Q: The target is ribosome-binding factor A from Candidatus Tremblaya phenacola, possibly one domain of it: MSFEHIKNPLSYKRSISRLKYELLNILSNTEELRDNIITTQNLVLTKDRKRLIVSFSSLFGNINKVARMLSSYSKTICRILYARVNLKGFPRLTFIPVSKS

The starting binder is a nanobody: QVQLQESGGGLVQAGGSLRLSCVASGRTLSSLDYVWFRQAPGKERKFVAAIDDSHILHAESVKGRFTISRDNAKNTVHLQMNSLKPEDTAVYYCHSYDEALGGNYWGKGTQVTVSS

Predicted starting complex, target first:
């Protein structure tokens, strides 16, 4: 499935839900990432379909440090995620920390 | 076009080791990012390990047992698998993304069977 080939709003919703599910699985089941327990607040694909924006919060530690750590791995996470979903025309992941309130 | 070919699979007893290789070939081979996946019968493909220029990631299930590495001069990625368990039995697939070509590429897979 590819974002360039999504033709209707229902297919778009299912694709975003699948990506959220797969991203959460990667974050919780990857040795180098699992100790950063985060809650994904929102996933938004930009209009140009070049970025997938991940808004997150964390129960532990400095949220800005977690954002820097996730950003340093974002290319590698994208490779796993998009291979799992078999995407063409890859959106890039952008991790944005959100405050608790 | 990029073509990927895995090798090194086989039958091994629990506790044993195997080294998988995946060789990339094609017209334009710059630096490639690689991911190993595996698929057991009746299950979906699962992430095993990933490598790019900056980072290495491993699935929690293979922590301390599997090591991904690559040789960019030879366009080859390896998966060293130690302390193998029956649950590691699967077809192992090499996947690569080429940023210059913008393409996703899969190998045909290599069977790993771990007997108890």
């Amino acid at each position: 499935m590819s974002f360039e080939h999504i033709k209707n709003p229902l297919s778009y919703k299912r694709s975003i839900s699948r990506l959220k599910y797969e991203l959460l699985n990667i974050l919780s089941n990857t040795e180098e990432l699992r100790d950063n327990i985060i809650t994904t607040q929102n996933l938004v694909l930009t209009k140009d379909r070049k970025r997938l924006i991940v808004s997150f919060s964390s129960l532990f530690g400095n949220i800005n440090k977690v954002a820097r750590m996730l950003s340093s791995y974002s290319k590698t996470i994208c490779r796993i995620l998009y291979a799992r979903v078999n995407l063409k025309g890859f959106p890039r992941l952008t991790f944005i920390p959100v405050s608790k309130s | 076009q990029v073509q990927l070919q895995e090798s090194g699979g086989g039958l091994v007893q629990a506790g044993g080791s195997l080294r998988l290789s995946c060789v990339a070939s094609g017209r334009t081979l710059s630096s490639l990012d690689y991911v190993w996946f595996r698929q057991a019968p009746g299950k979906e493909r699962k992430f095993v390990a990933a490598i790019d220029d900056s980072h290495i990631l491993h699935a929690e299930s293979v922590k301390g047992r599997f090591t991904i590495s690559r040789d960019n001069a030879k366009n080859t990625v390896h998966l060293q698998m130690n302390s193998l368990k029956p649950e590691d039995t699967a077809v192992y697939y090499c996947h690569s993304y080429d940023e210059a070509l913008g393409g996703n590429y899969w190998g045909k897979g290599t069977q790993v069977t771990v007997s108890s």

Where does it sit?

A: Mainly across two largely helical stretches of the target, Glu22 to Arg34 and Ser72 to Arg84. The first presents acidic Glu31 and Glu32, while the second mixes basic Lys75, Arg79 and Arg84 with Tyr73, Ile80 and Ala83. All three CDRs and part of the framework make contact. Numbering is sequential along each chain, with no antibody scheme. Every structure and outcome here is a computed prediction, and none is measured.

Q: What do D33E in CDR1 and I56H in CDR2 do?

A: That design is predicted to bind worse than the start. Glu33 keeps the aspartate's salt bridges to target Lys75 and Arg79, and His56 adds a hydrogen bond to target Glu32, which isoleucine only grazes. However, binder Glu99 loses its bridge to Arg79, perhaps because the longer acid competes for it.

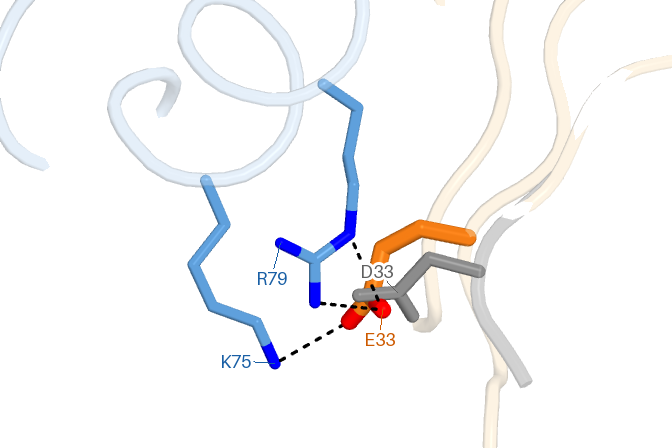
D33E beside target Lys75 and Arg79, with the old side chain gray, the new one orange and target residues blue. In every panel, a dashed line is a polar contact in that particular model; some don't hold up in repeat predictions, and the text doesn't count them.

Q: How about H55I with L57Y, both in CDR2?

A: The pair is computed to be highly unfavorable. In the start, His55 hydrogen-bonds to the backbone of target Ser72, and Leu57 nestles among target Thr30, Glu32, Tyr73 and Thr76. Tyrosine may be too bulky there, but the variant cannot be placed reliably, so its contacts are unknown.

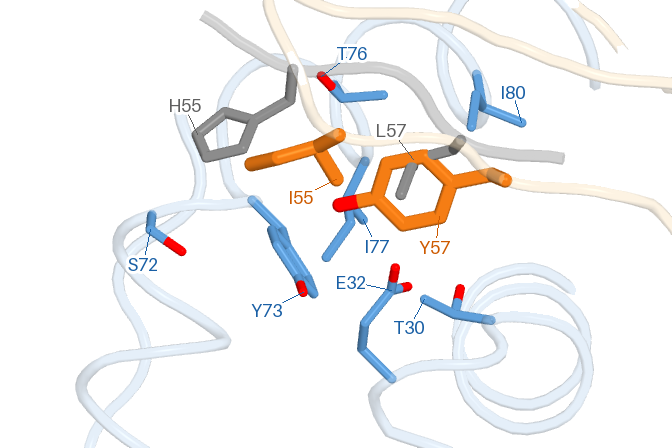
L57Y and H55I with target Thr30, Glu32, Ser72, Tyr73 and Thr76.

Q: And A50H and L57I in CDR2, with Y97R in CDR3?

A: They are predicted to be severely damaging, and no dependable complex emerges. Binder Ala50 normally rests against target Ile80, and binder Tyr97 against target Arg79 and Phe90. Histidine could crowd Ile80, arginine could repel Arg79, and isoleucine branches earlier than leucine. Any of these could contribute.

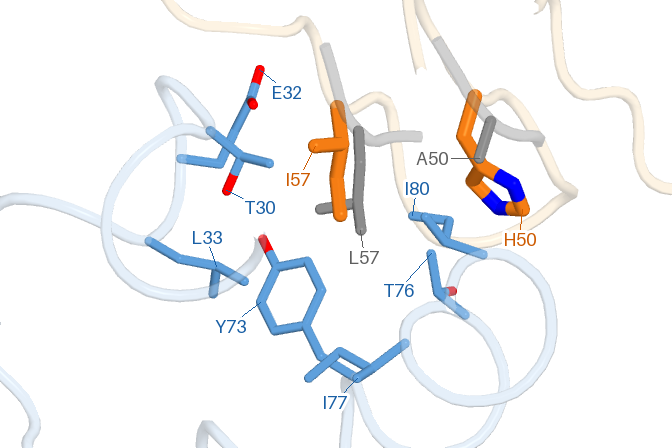
L57I and A50H near target Thr30, Tyr73, Thr76 and Ile80.

Q: What happens with D33W, H55L and I56W?

A: Predicted binding is far worse, with no trustworthy pose. The replacements remove the acid that pairs with target Lys75 and Arg79 and the ring that bonds to target Ser72. Two large tryptophans may also be hard to accommodate.

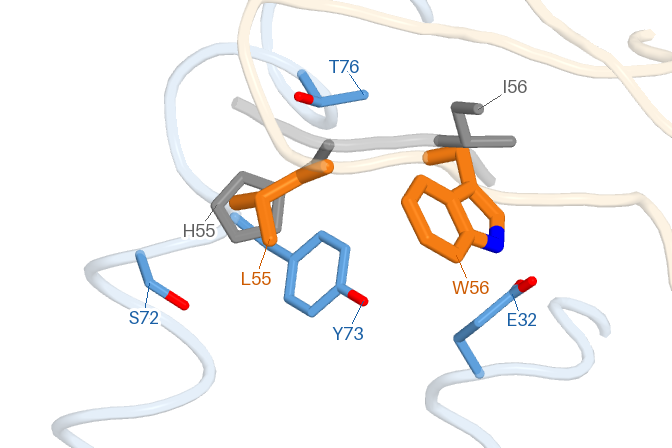
H55L and I56W with target Glu32, Ser72, Tyr73 and Thr76.

Q: What about L57T together with E99R in CDR3?

A: This design is computed to be very unfavorable, and its placement is uncertain. Threonine offers less nonpolar surface than leucine, while E99R turns a salt-bridge partner of target Arg79 into a like charge. Both are plausible costs.

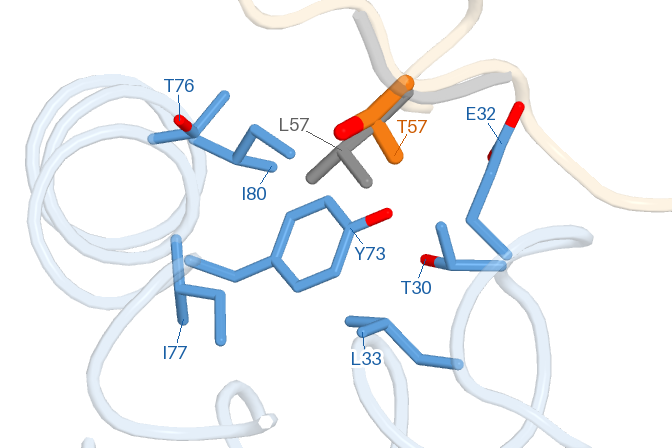
L57T, overlaid on the earlier design's pose, among target Thr30, Glu32, Tyr73 and Thr76.

Q: How do D33L, A59S in CDR2 and H95Y in CDR3 fare?

A: Together they are predicted to bind worse. Leu33 touches target Arg79 and Ile80 but gives up both of the aspartate's salt bridges. Tyr95 adds a hydrogen bond to the backbone of target Ala83, and Ser59 stays as peripheral as alanine. The new bond apparently fails to offset the other changes.

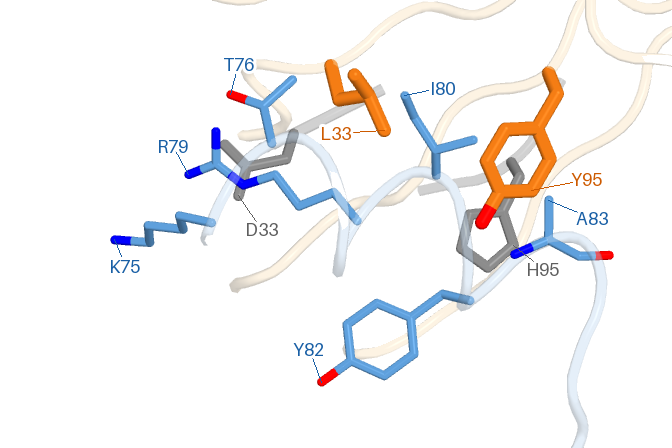
D33L and H95Y with target Lys75, Arg79, Ile80 and Ala83.

Q: And I56P with N104D in CDR3?

A: The combination is predicted to be damaging. Proline, like isoleucine, hardly reaches the target. Asp104 leans on target Tyr82 but lacks the asparagine's hydrogen bond to the backbone of target Leu87. That loss, or proline's constraint on CDR2, may be responsible.

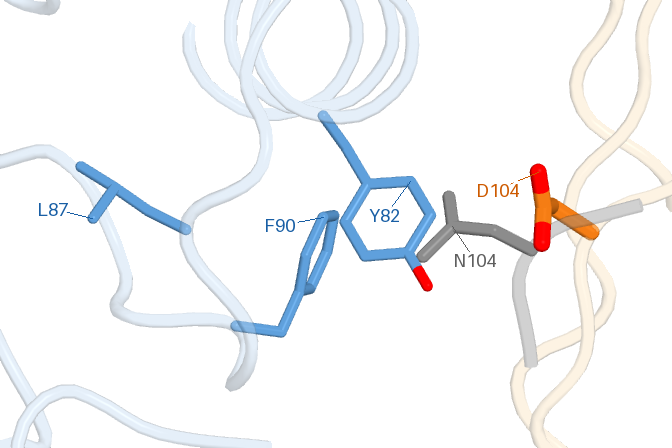
N104D beside target Tyr82, Leu87 and Phe90.

Q: What does H55V do alone?

A: It is computed to be unfavorable. Valine contacts target Tyr73 and Thr76 but cannot make histidine's hydrogen bond to target Ser72, and binder Val35 and Asp52 lose some packing. This suggests that position 55 prefers a side chain able to hydrogen-bond.

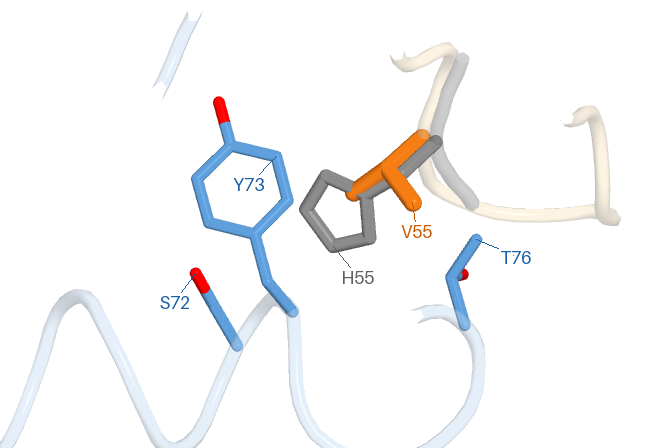
H55V with target Ser72, Tyr73 and Thr76.

Q: What if L57Y comes with Y97L?

A: The design is predicted to bind much worse, with no reliable arrangement to inspect. A ring may overfill the space around binder Leu57, while Y97L removes a flat face from target Arg79 and Phe90. The start remains the current lead.

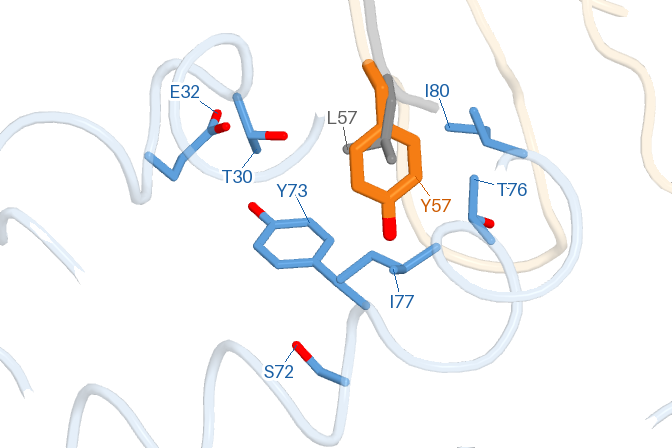
L57Y among target Thr30, Glu32, Tyr73, Thr76 and Ile80.

Q: How about D33S, H55R and Y97F?

A: This set is predicted to be advantageous and becomes the current lead. Arg55 keeps the bond to the backbone of target Ser72 and adds one to its side chain. Ser33 trades two salt bridges for a hydrogen bond to target Arg79. Phe97 retains the contacts with target Arg79 and Phe90, so the tyrosine hydroxyl looks dispensable. Binder Leu57 also reaches target Ile80. No single replacement can take the credit.

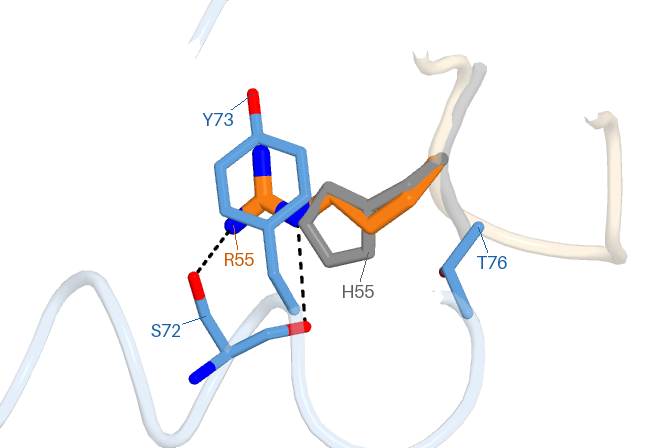
H55R beside target Ser72, Tyr73 and Thr76.

Q: From there, what do S33P and H95Y do?

A: They are computed to be unfavorable. Proline still lies against target Arg79 but loses serine's hydrogen bond, and binder Leu57 slips off target Ile80. Tyr95 again bonds to the backbone of target Ala83, so an added hydrogen bond does not guarantee a better design.

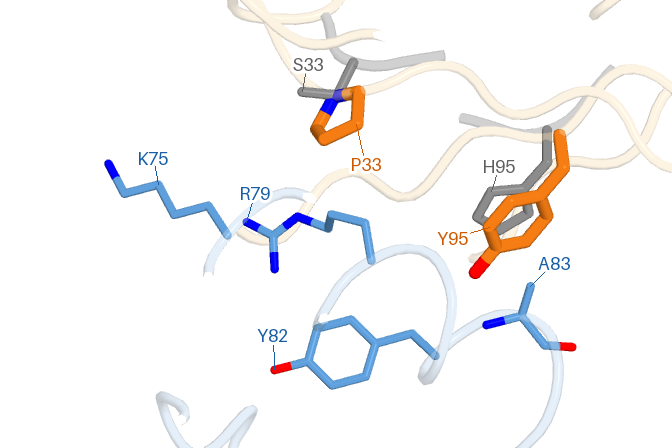
H95Y and S33P with target Lys75, Arg79, Tyr82 and Ala83.

Q: And D52V in CDR2, with R55T and E99D?

A: These are predicted to be tolerated, about level with the current lead, which stays. Val52 swaps a hydrogen bond to target Thr76 for packing against it and target Lys75 and Arg79. Thr55 loses the bonds to target Ser72, while Asp99 bridges to Lys75 as well as Arg79. Gains and losses may cancel.

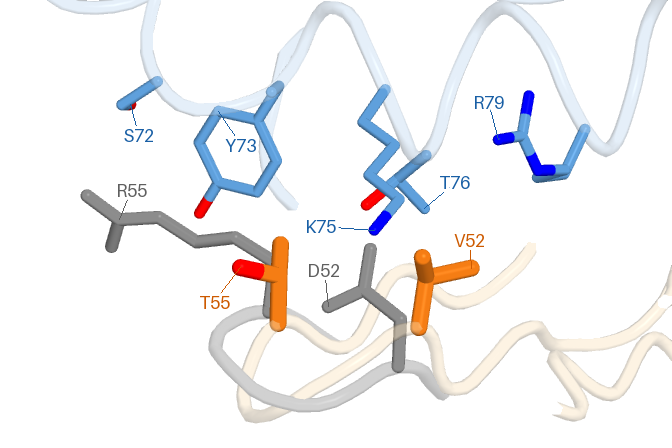
D52V and R55T near target Ser72, Tyr73, Lys75, Thr76 and Arg79.

Q: What about H58R alone, in CDR2?

A: It is predicted to bind better and is carried forward. The main chain at this position keeps its hydrogen bonds to target Glu31 and Glu32, and arginine replaces histidine's side-chain bond with salt bridges to both. A long, positively charged side chain appears well matched to this acidic loop.

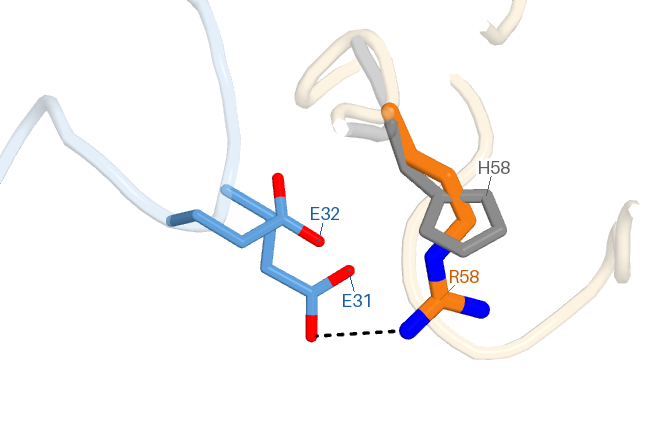
H58R with target Glu31 and Glu32.

Q: How do R55Y and R58I compare?

A: The pair is computed to be strongly unfavorable. Ile58 preserves the main-chain bonds but forfeits the bridges to target Glu31 and Glu32. Tyr55 still lies against target Ser72 and Tyr73, and its backbone bonds to target Thr76, but the bond to Ser72 goes. Packing seems a poor substitute for the arginines' polar contacts.

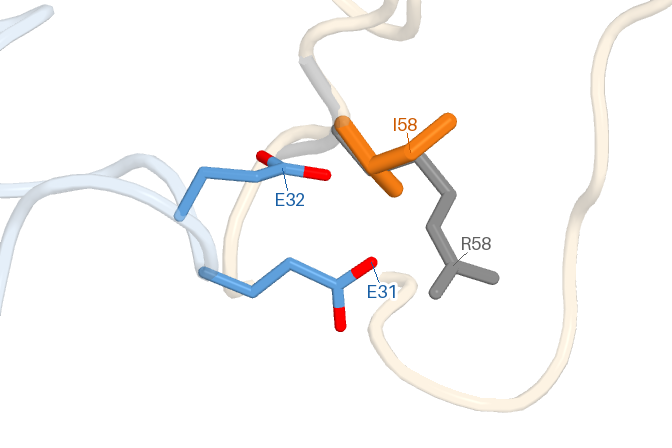
R58I beside target Glu31 and Glu32.

Q: What comes of D52T with N104G?

A: This design is computed to be favorable and takes over as the current lead. Where aspartate only brushes target Lys75 and Thr76, Thr52 fits against both and hydrogen-bonds to Thr76. Gly104 replaces a now marginal asparagine and bonds through its backbone to target Tyr82, which binder His95 and Phe97 also reach. Removing that side chain may let CDR3 settle closer, though the two effects cannot be separated. The gain comes despite binder Ser33 losing target Arg79 and binder Arg58 losing its bridge to target Glu32.

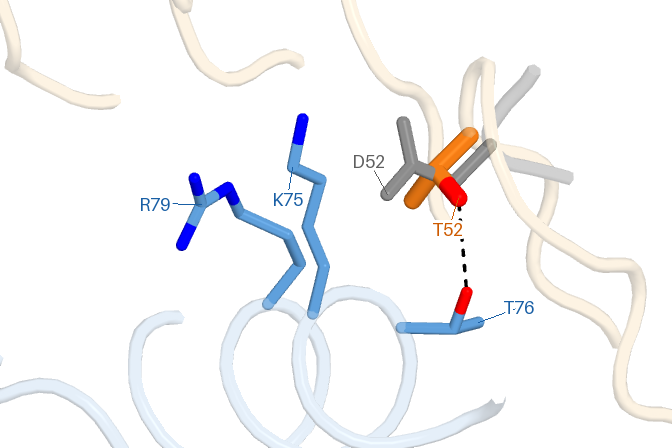
D52T with target Lys75, Thr76 and Arg79.

Q: And S54N in CDR2, with L57T and G104D?

A: They are predicted to be very damaging, leaving no credible pose. In the current lead, Ser54 is peripheral, but Leu57 is surrounded by target residues including Leu33, Tyr73, Ile77 and Ile80. Threonine probably underfills that hydrophobic pocket, and aspartate may obstruct the approach to target Tyr82.

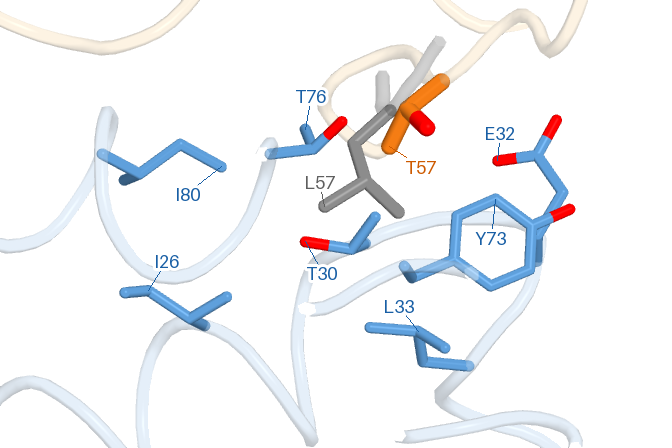
L57T among target Ile26, Thr30, Leu33, Tyr73 and Ile80.

Q: What do R55S and A59V do?

A: They are computed to be roughly neutral and are not kept. Ser55 lets go of target Ser72 but gains a side-chain hydrogen bond to target Thr76. Val59 remains at the fringe, and binder Arg58 recovers its bridge to target Glu32. A small polar residue seems workable at 55.

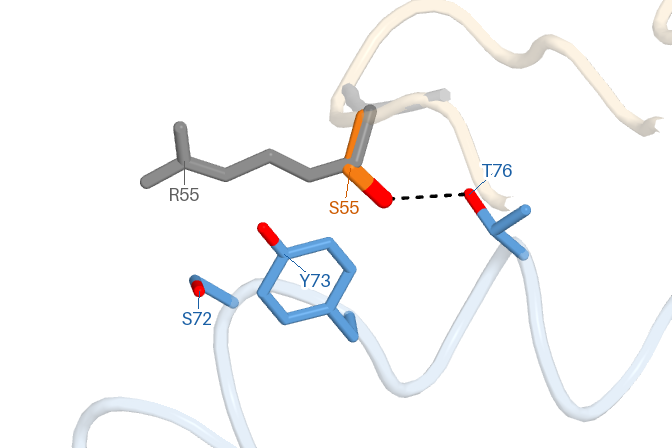
R55S with target Ser72, Tyr73 and Thr76.

Q: Which design is best overall?

A: The one carrying D33S, D52T, H55R, H58R, Y97F and N104G, which has a confidently modelled interface and is predicted to bind far better than the start: QVQLQESGGGLVQAGGSLRLSCVASGRTLSSLSYVWFRQAPGKERKFVAAITDSRILRAESVKGRFTISRDNAKNTVHLQMNSLKPEDTAVYYCHSFDEALGGGYWGKGTQVTVSS

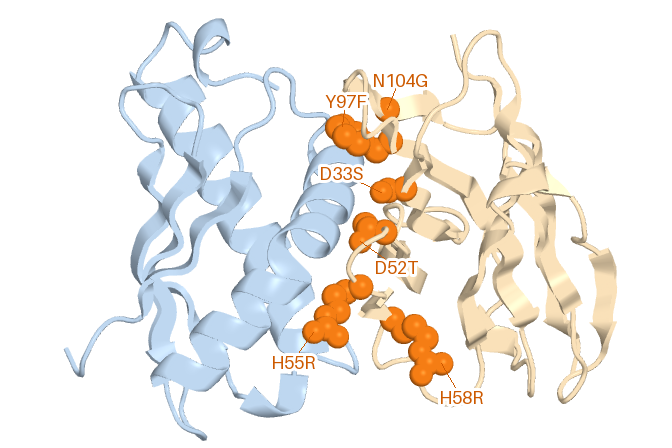
The whole final complex, with the target pale blue, the binder pale orange and side chains that differ from the start as orange spheres.

Q: So what does this target want from a binder?

A: The predictions favor a CDR2 with leucine at 57 for the hydrophobic pocket and arginine at 58 for the acidic loop, the latter being the only gain isolated by a single replacement. They also favor threonine at 52 against target Thr76 and, less strictly, a hydrogen-bonding side chain at 55.

In CDR3, the preferred design has an aromatic ring at 97, an acid at 99 for target Arg79 and glycine at 104 beside target Tyr82. Framework Phe37, Phe47 and Trp106, never varied, cover the patch around target Ile80 and Ala83.

The predictions argue against replacing binder Leu57: every such design fares far worse, although each carries other changes too. They also discourage nonpolar side chains at 55 and, on evidence from combined replacements only, at 33 and 58, along with positive charges facing target Arg79.